Biochemist: The target is nitrogen regulatory protein P-II: MKEIKAFIHRNRVADVVHALRAAGFNNISVVDVKGMLKALDSREEQYSIEIGEKVIAEAKLELVCAADQVDLAVEVIRKNARTGRRHAGSIYVTGIDAAFPIDG

The starting antibody Fv, numbered sequentially along each chain, is: VH: QVQLQQSGPRLVRPSQTLSLTCAISGDSGKPLLVELSWIRQSPSRGLEWLGKTLEFQKPINDYAVSVKSRITVNPDTSRNQFTLQLNSVTPEDTALYYCAREEYYKPFEKNFYWGQGTLVTVSS VL: QSALTQPASVSGSPGQSITISCTGTSSDVEDFYFVSWYQQHPDKAPKVLLYDDSKRASGVSSRFSGSKSGNTASLTISGLQAEDQADYHCSSETGDKQWVFGGGTKLTVL

How does it sit?

Structural biologist: Every structure and outcome here is a computed prediction, not a laboratory measurement. The heavy chain covers the target's helices, with Phe56 and Ile60 around target Ala22, and Glu35 and Tyr104 meeting target Lys79. Light-chain Tyr33, Phe34 and Asp52 hold the target loop from Arg82 to Gly84.

Biochemist: Taking that as the template, does heavy-chain F56L/light-chain F34T reduce predicted affinity?

Structural biologist: No, predicted affinity rises, and this becomes the template. Heavy-chain Leu56 keeps target Ala22 and Ala23 and trades Val76 for Ala19, while heavy-chain Gln57 gains a backbone hydrogen bond to Ala22. Light-chain Thr34 only grazes target Arg82, where phenylalanine packed. This step alone cannot credit either mutation.

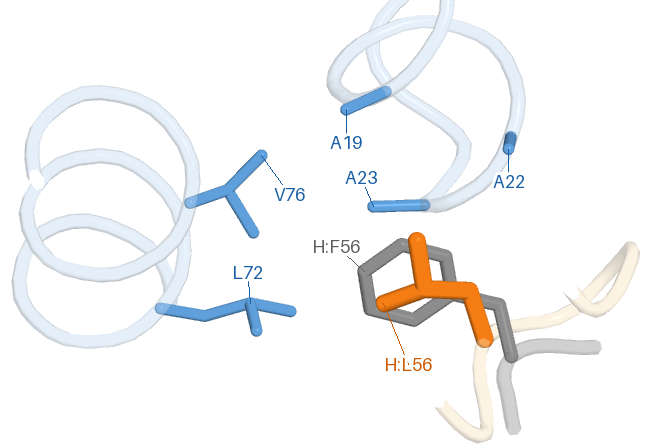
Heavy-chain F56L, old side chain gray and new orange, with target Ala19, Ala22, Ala23 and Val76 in blue. In every panel, a dashed line is a polar contact in that particular model; some don't hold up in repeat predictions, and the text doesn't count them.

Biochemist: Tell me whether light-chain E30Y leaves modelled binding better or worse.

Structural biologist: Neither; it is predicted to be about equal, so the template stays. The glutamate only brushes the target loop, and tyrosine merely skims Gly84. Light-chain Phe32 gains loop packing, perhaps offsetting salt bridges lost elsewhere.

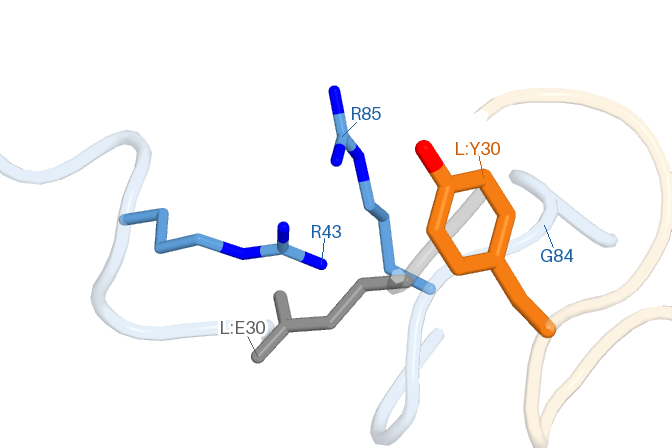
Light-chain E30Y near target Arg43, Gly84 and Arg85, with the old binder overlaid on the new pose.

Biochemist: Is heavy-chain Y104F predicted to outperform the template?

Structural biologist: No, they perform alike, and tyrosine stays. Phenylalanine cannot hydrogen-bond to target Lys79, but its ring rests against that residue and Glu75, suggesting the hydroxyl is dispensable.

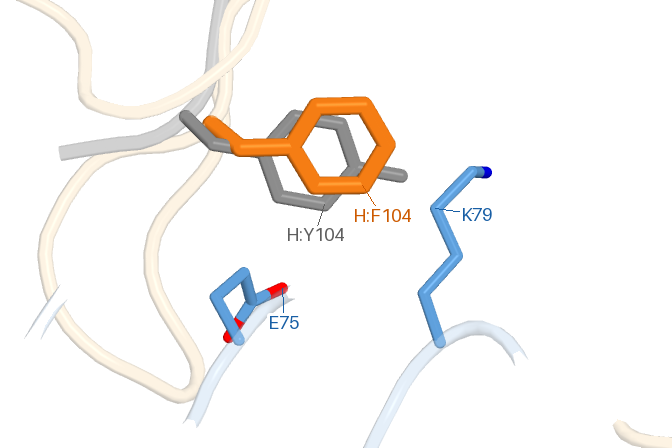
Heavy-chain Y104F beside target Glu75 and Lys79.

Biochemist: Will light-chain F32I let the modelled antibody engage more strongly?

Structural biologist: No, about as strongly in the prediction, so it is not kept. Either side chain makes only glancing contact with target Gly84, so there is probably little to gain or lose.

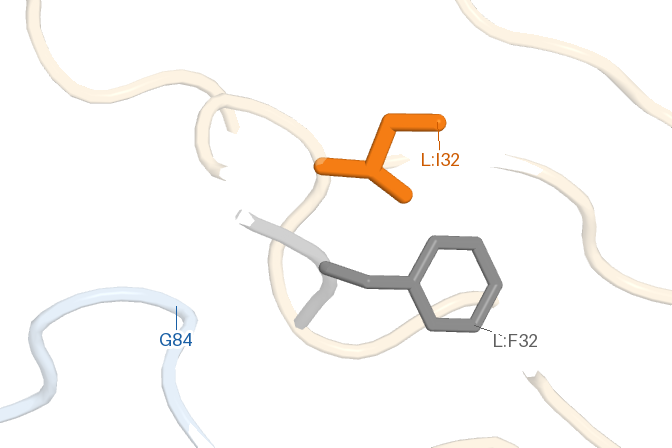
Light-chain F32I beside target Gly84.

Biochemist: Briefly: light-chain E30D and predicted binding?

Structural biologist: No real effect, and the template stands. The shorter aspartate forms salt bridges with target Arg43 and Arg85, but neighboring light-chain Asp31 gives up those same partners. The pairing seems simply to move between acids.

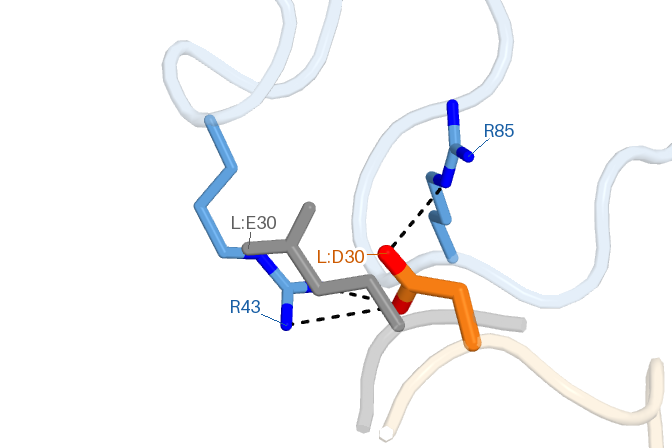
Light-chain E30D with target Arg43 and Arg85, the old binder overlaid on the new pose.

Biochemist: Is heavy-chain Q57W/light-chain K97Y expected to bind worse than the template?

Structural biologist: Yes, far worse, and it is dropped. In the template, heavy-chain Gln57 hydrogen-bonds through its backbone to target Ala22 and lies against Ala23, while light-chain Lys97 grazes target Asp15. The variant cannot be placed reliably, so no new contacts explain the loss.

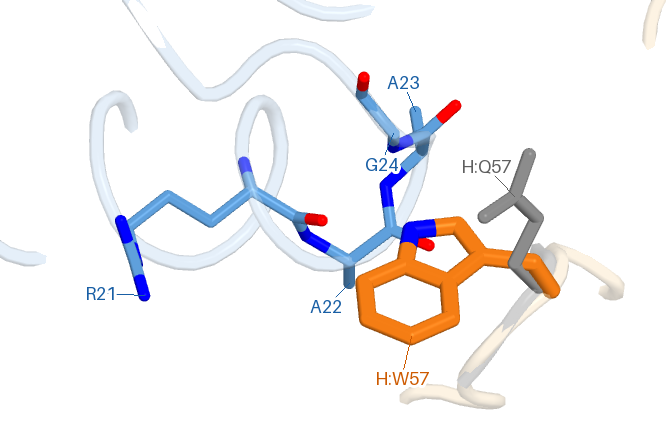
Heavy-chain Q57W near target Arg21 through Gly24, with the variant overlaid on the earlier pose.

Biochemist: Does light-chain D31E/F32S reduce computed affinity?

Structural biologist: Yes, computed affinity falls, so the template holds. Light-chain Glu31 keeps aspartate's salt bridge to target Arg43, loses that to Arg85 and approaches target Asp41. Light-chain Ser32 makes no lasting contact. Repulsion between the acids may outweigh new contacts with target Arg86, though losing the ring could also matter.

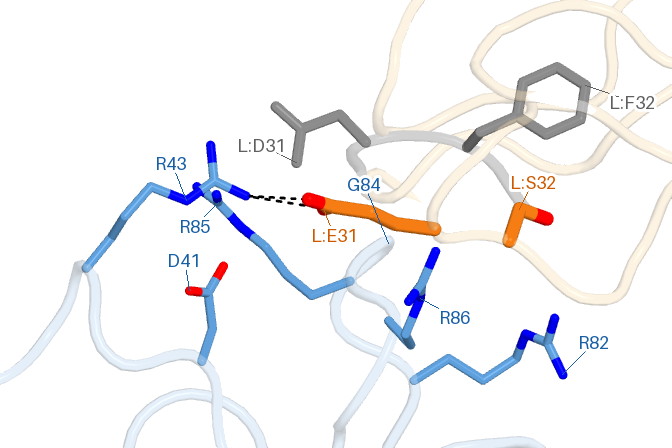
Light-chain D31E/F32S near target Asp41, Arg43, Arg85 and Arg86, the old binder overlaid on the new pose.

Biochemist: Tell me whether heavy-chain P107G/F108L leaves predicted binding better or worse.

Structural biologist: Better, and it becomes the template. Before, heavy-chain Pro107 has no stable contact and Phe108 lies against target Glu75 and Arg78. Now Gly107 and Leu108 offer backbone hydrogen bonds to Glu75, and the leucine nestles against target Arg78, Lys79 and Arg82. Replacing proline frees a backbone NH and may let the loop settle, but the mutations' effects are not separated.

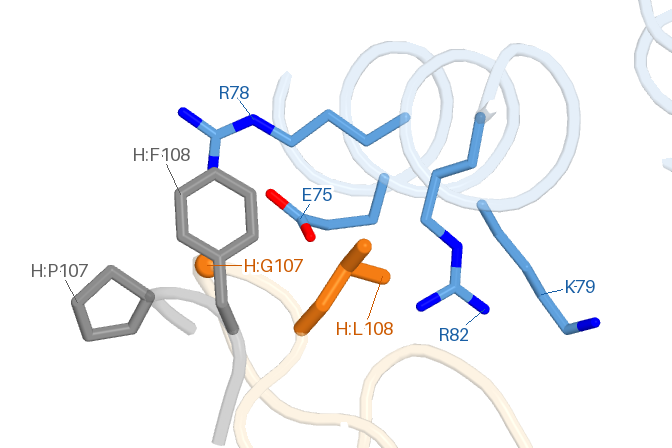
Heavy-chain P107G/F108L with target Glu75, Arg78, Lys79 and Arg82, the old binder overlaid on the new pose.

Biochemist: Does heavy-chain E35R outperform this template in predicted binding?

Structural biologist: No, it underperforms, and glutamate stays. Heavy-chain Glu35 packs against target Lys79 and forms a salt bridge with it. Arginine puts a positive charge beside that lysine, probably turning attraction into repulsion.

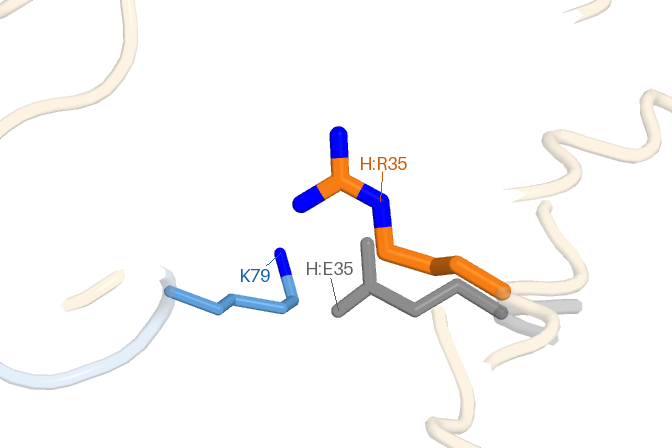
Heavy-chain E35R beside target Lys79.

Biochemist: Will heavy-chain L56F strengthen predicted engagement?

Structural biologist: No, it is predicted to be far weaker, so leucine stays. Phenylalanine keeps target Ala22 and Ala23 but loses Ala19, and heavy-chain Gln57 and Leu33 also lose packing. Alanines make a shallow nonpolar surface, which leucine seems to fit better than a rigid ring.

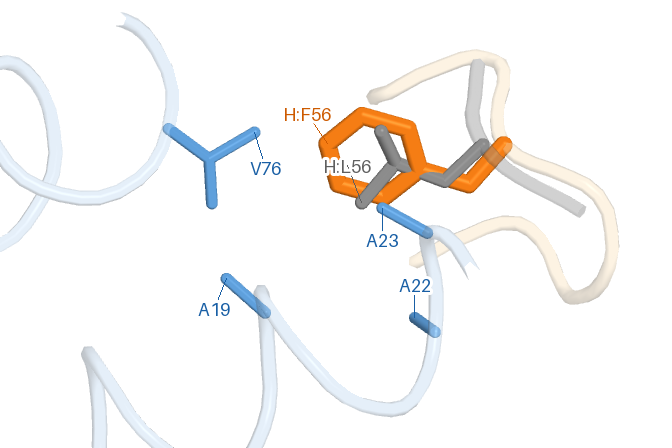
Heavy-chain L56F with target Ala19, Ala22, Ala23 and Val76.

Biochemist: Briefly: heavy-chain K58E and modelled binding?

Structural biologist: No appreciable effect; the template is unchanged. Either residue leans on target Ala22 and hydrogen-bonds to it backbone to backbone, which probably explains why reversing the charge is tolerated.

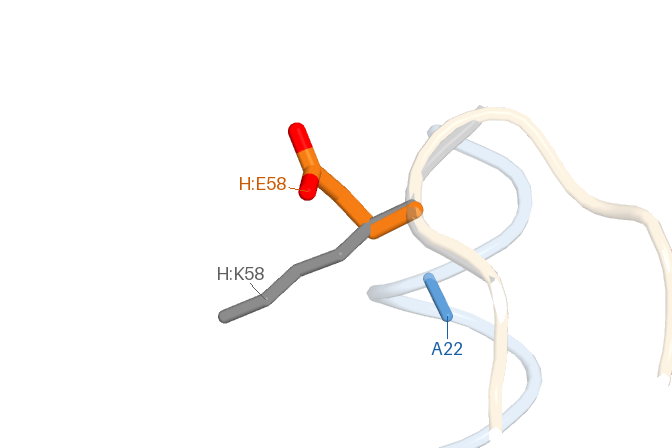
Heavy-chain K58E beside target Ala22.

Biochemist: Is heavy-chain L56M/Y105H predicted to be worse at binding?

Structural biologist: Yes, much worse, and it is set aside. Heavy-chain Met56 covers the same target alanines as leucine, while His105 loses tyrosine's faint touch on target Glu75. The backbone bonds from heavy-chain Gly107 and Leu108 to Glu75 vanish, as does light-chain Asp52's salt bridge to target Arg82. Those indirect losses may explain the drop, and either mutation could cause them.

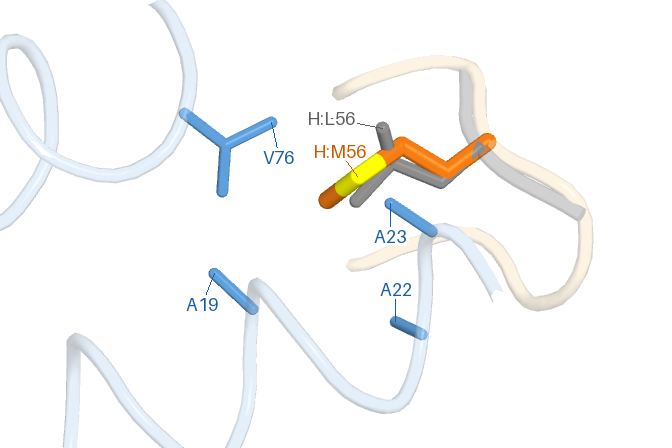
Heavy-chain L56M with target Ala19, Ala22, Ala23 and Val76.

Biochemist: Is heavy-chain Y104D/light-chain Y33Q expected to outperform the template?

Structural biologist: No, they come out alike, so neither mutation is kept. Heavy-chain Asp104 swaps packing on target Lys79 for a salt bridge, and light-chain Gln33 covers target Thr83 and Gly84 as tyrosine does. Heavy-chain Leu108 loses its hydrogen bond to target Glu75, perhaps cancelling the electrostatic gain.

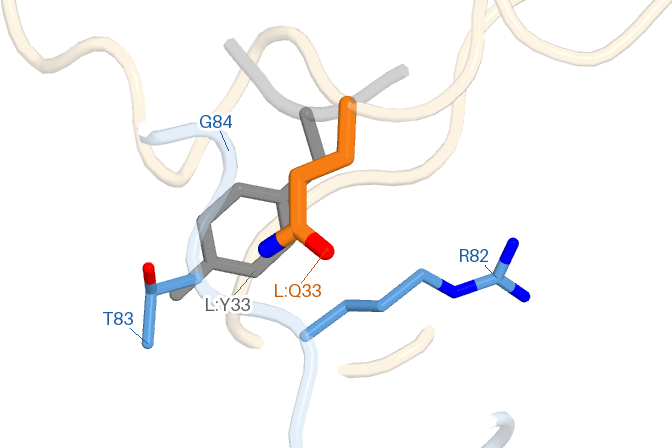
Light-chain Y33Q with target Arg82, Thr83 and Gly84.

Biochemist: Will light-chain T34F let the modelled antibody engage more strongly?

Structural biologist: Yes, more strongly by prediction, making it the template. Threonine scarcely reaches target Arg82, whereas the restored phenylalanine lies against Arg82 and Gly84. A broad ring plausibly suits arginine's long side chain and the exposed backbone at glycine.

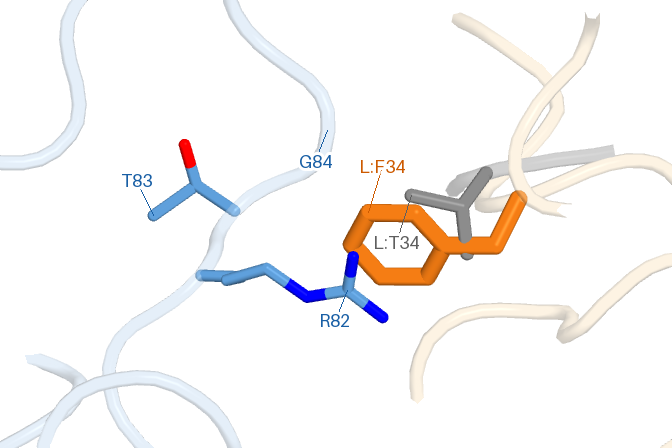
Light-chain T34F with target Arg82, Thr83 and Gly84.

Biochemist: Does heavy-chain E35W/L56F reduce predicted affinity?

Structural biologist: Yes, predicted affinity falls sharply, and the template stays. No trustworthy pose emerges, so the new contacts are unknown. The variant gives up the acid paired with target Lys79 and the leucine on the alanine patch; earlier steps suggest both losses matter.

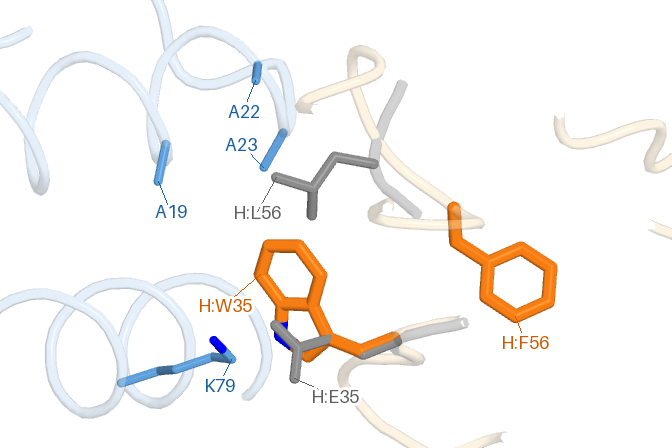
Heavy-chain E35W/L56F near target Ala19, Ala22, Ala23 and Lys79, the variant overlaid on the earlier pose.

Biochemist: Which design ranks best overall?

Structural biologist: The one carrying heavy-chain F56L/P107G/F108L with the starting light chain: VH: QVQLQQSGPRLVRPSQTLSLTCAISGDSGKPLLVELSWIRQSPSRGLEWLGKTLELQKPINDYAVSVKSRITVNPDTSRNQFTLQLNSVTPEDTALYYCAREEYYKGLEKNFYWGQGTLVTVSS VL: QSALTQPASVSGSPGQSITISCTGTSSDVEDFYFVSWYQQHPDKAPKVLLYDDSKRASGVSSRFSGSKSGNTASLTISGLQAEDQADYHCSSETGDKQWVFGGGTKLTVL

Its predicted binding is far better than the start's, and its interface is modelled with confidence.

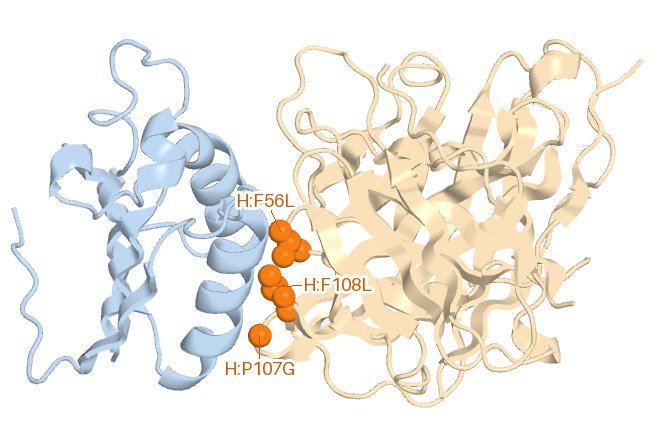
The whole final complex, target pale blue and binder pale orange, with side chains that differ from the start as orange spheres.

Biochemist: What does this target want from a binder?

Structural biologist: The predictions favor heavy-chain leucine at 56 on target Ala19, Ala22 and Ala23, and an acid at heavy-chain 35 facing target Lys79. They favor heavy-chain Gly107 and Leu108 as a pair, offering backbone hydrogen bonds to target Glu75. On the target loop, they favor an aromatic ring at light-chain 34, with light-chain Asp52 paired to target Arg82.

Light-chain 30 and heavy-chain 58 and 104 tolerate the substitutions tried, and extra salt bridges do not automatically help. The predictions argue against phenylalanine at heavy-chain 56, a positive charge at heavy-chain 35 and a small threonine at light-chain 34. They also disfavor heavy-chain L56M/Y105H, light-chain D31E/F32S and heavy-chain Q57W/light-chain K97Y, each judged only as a pair.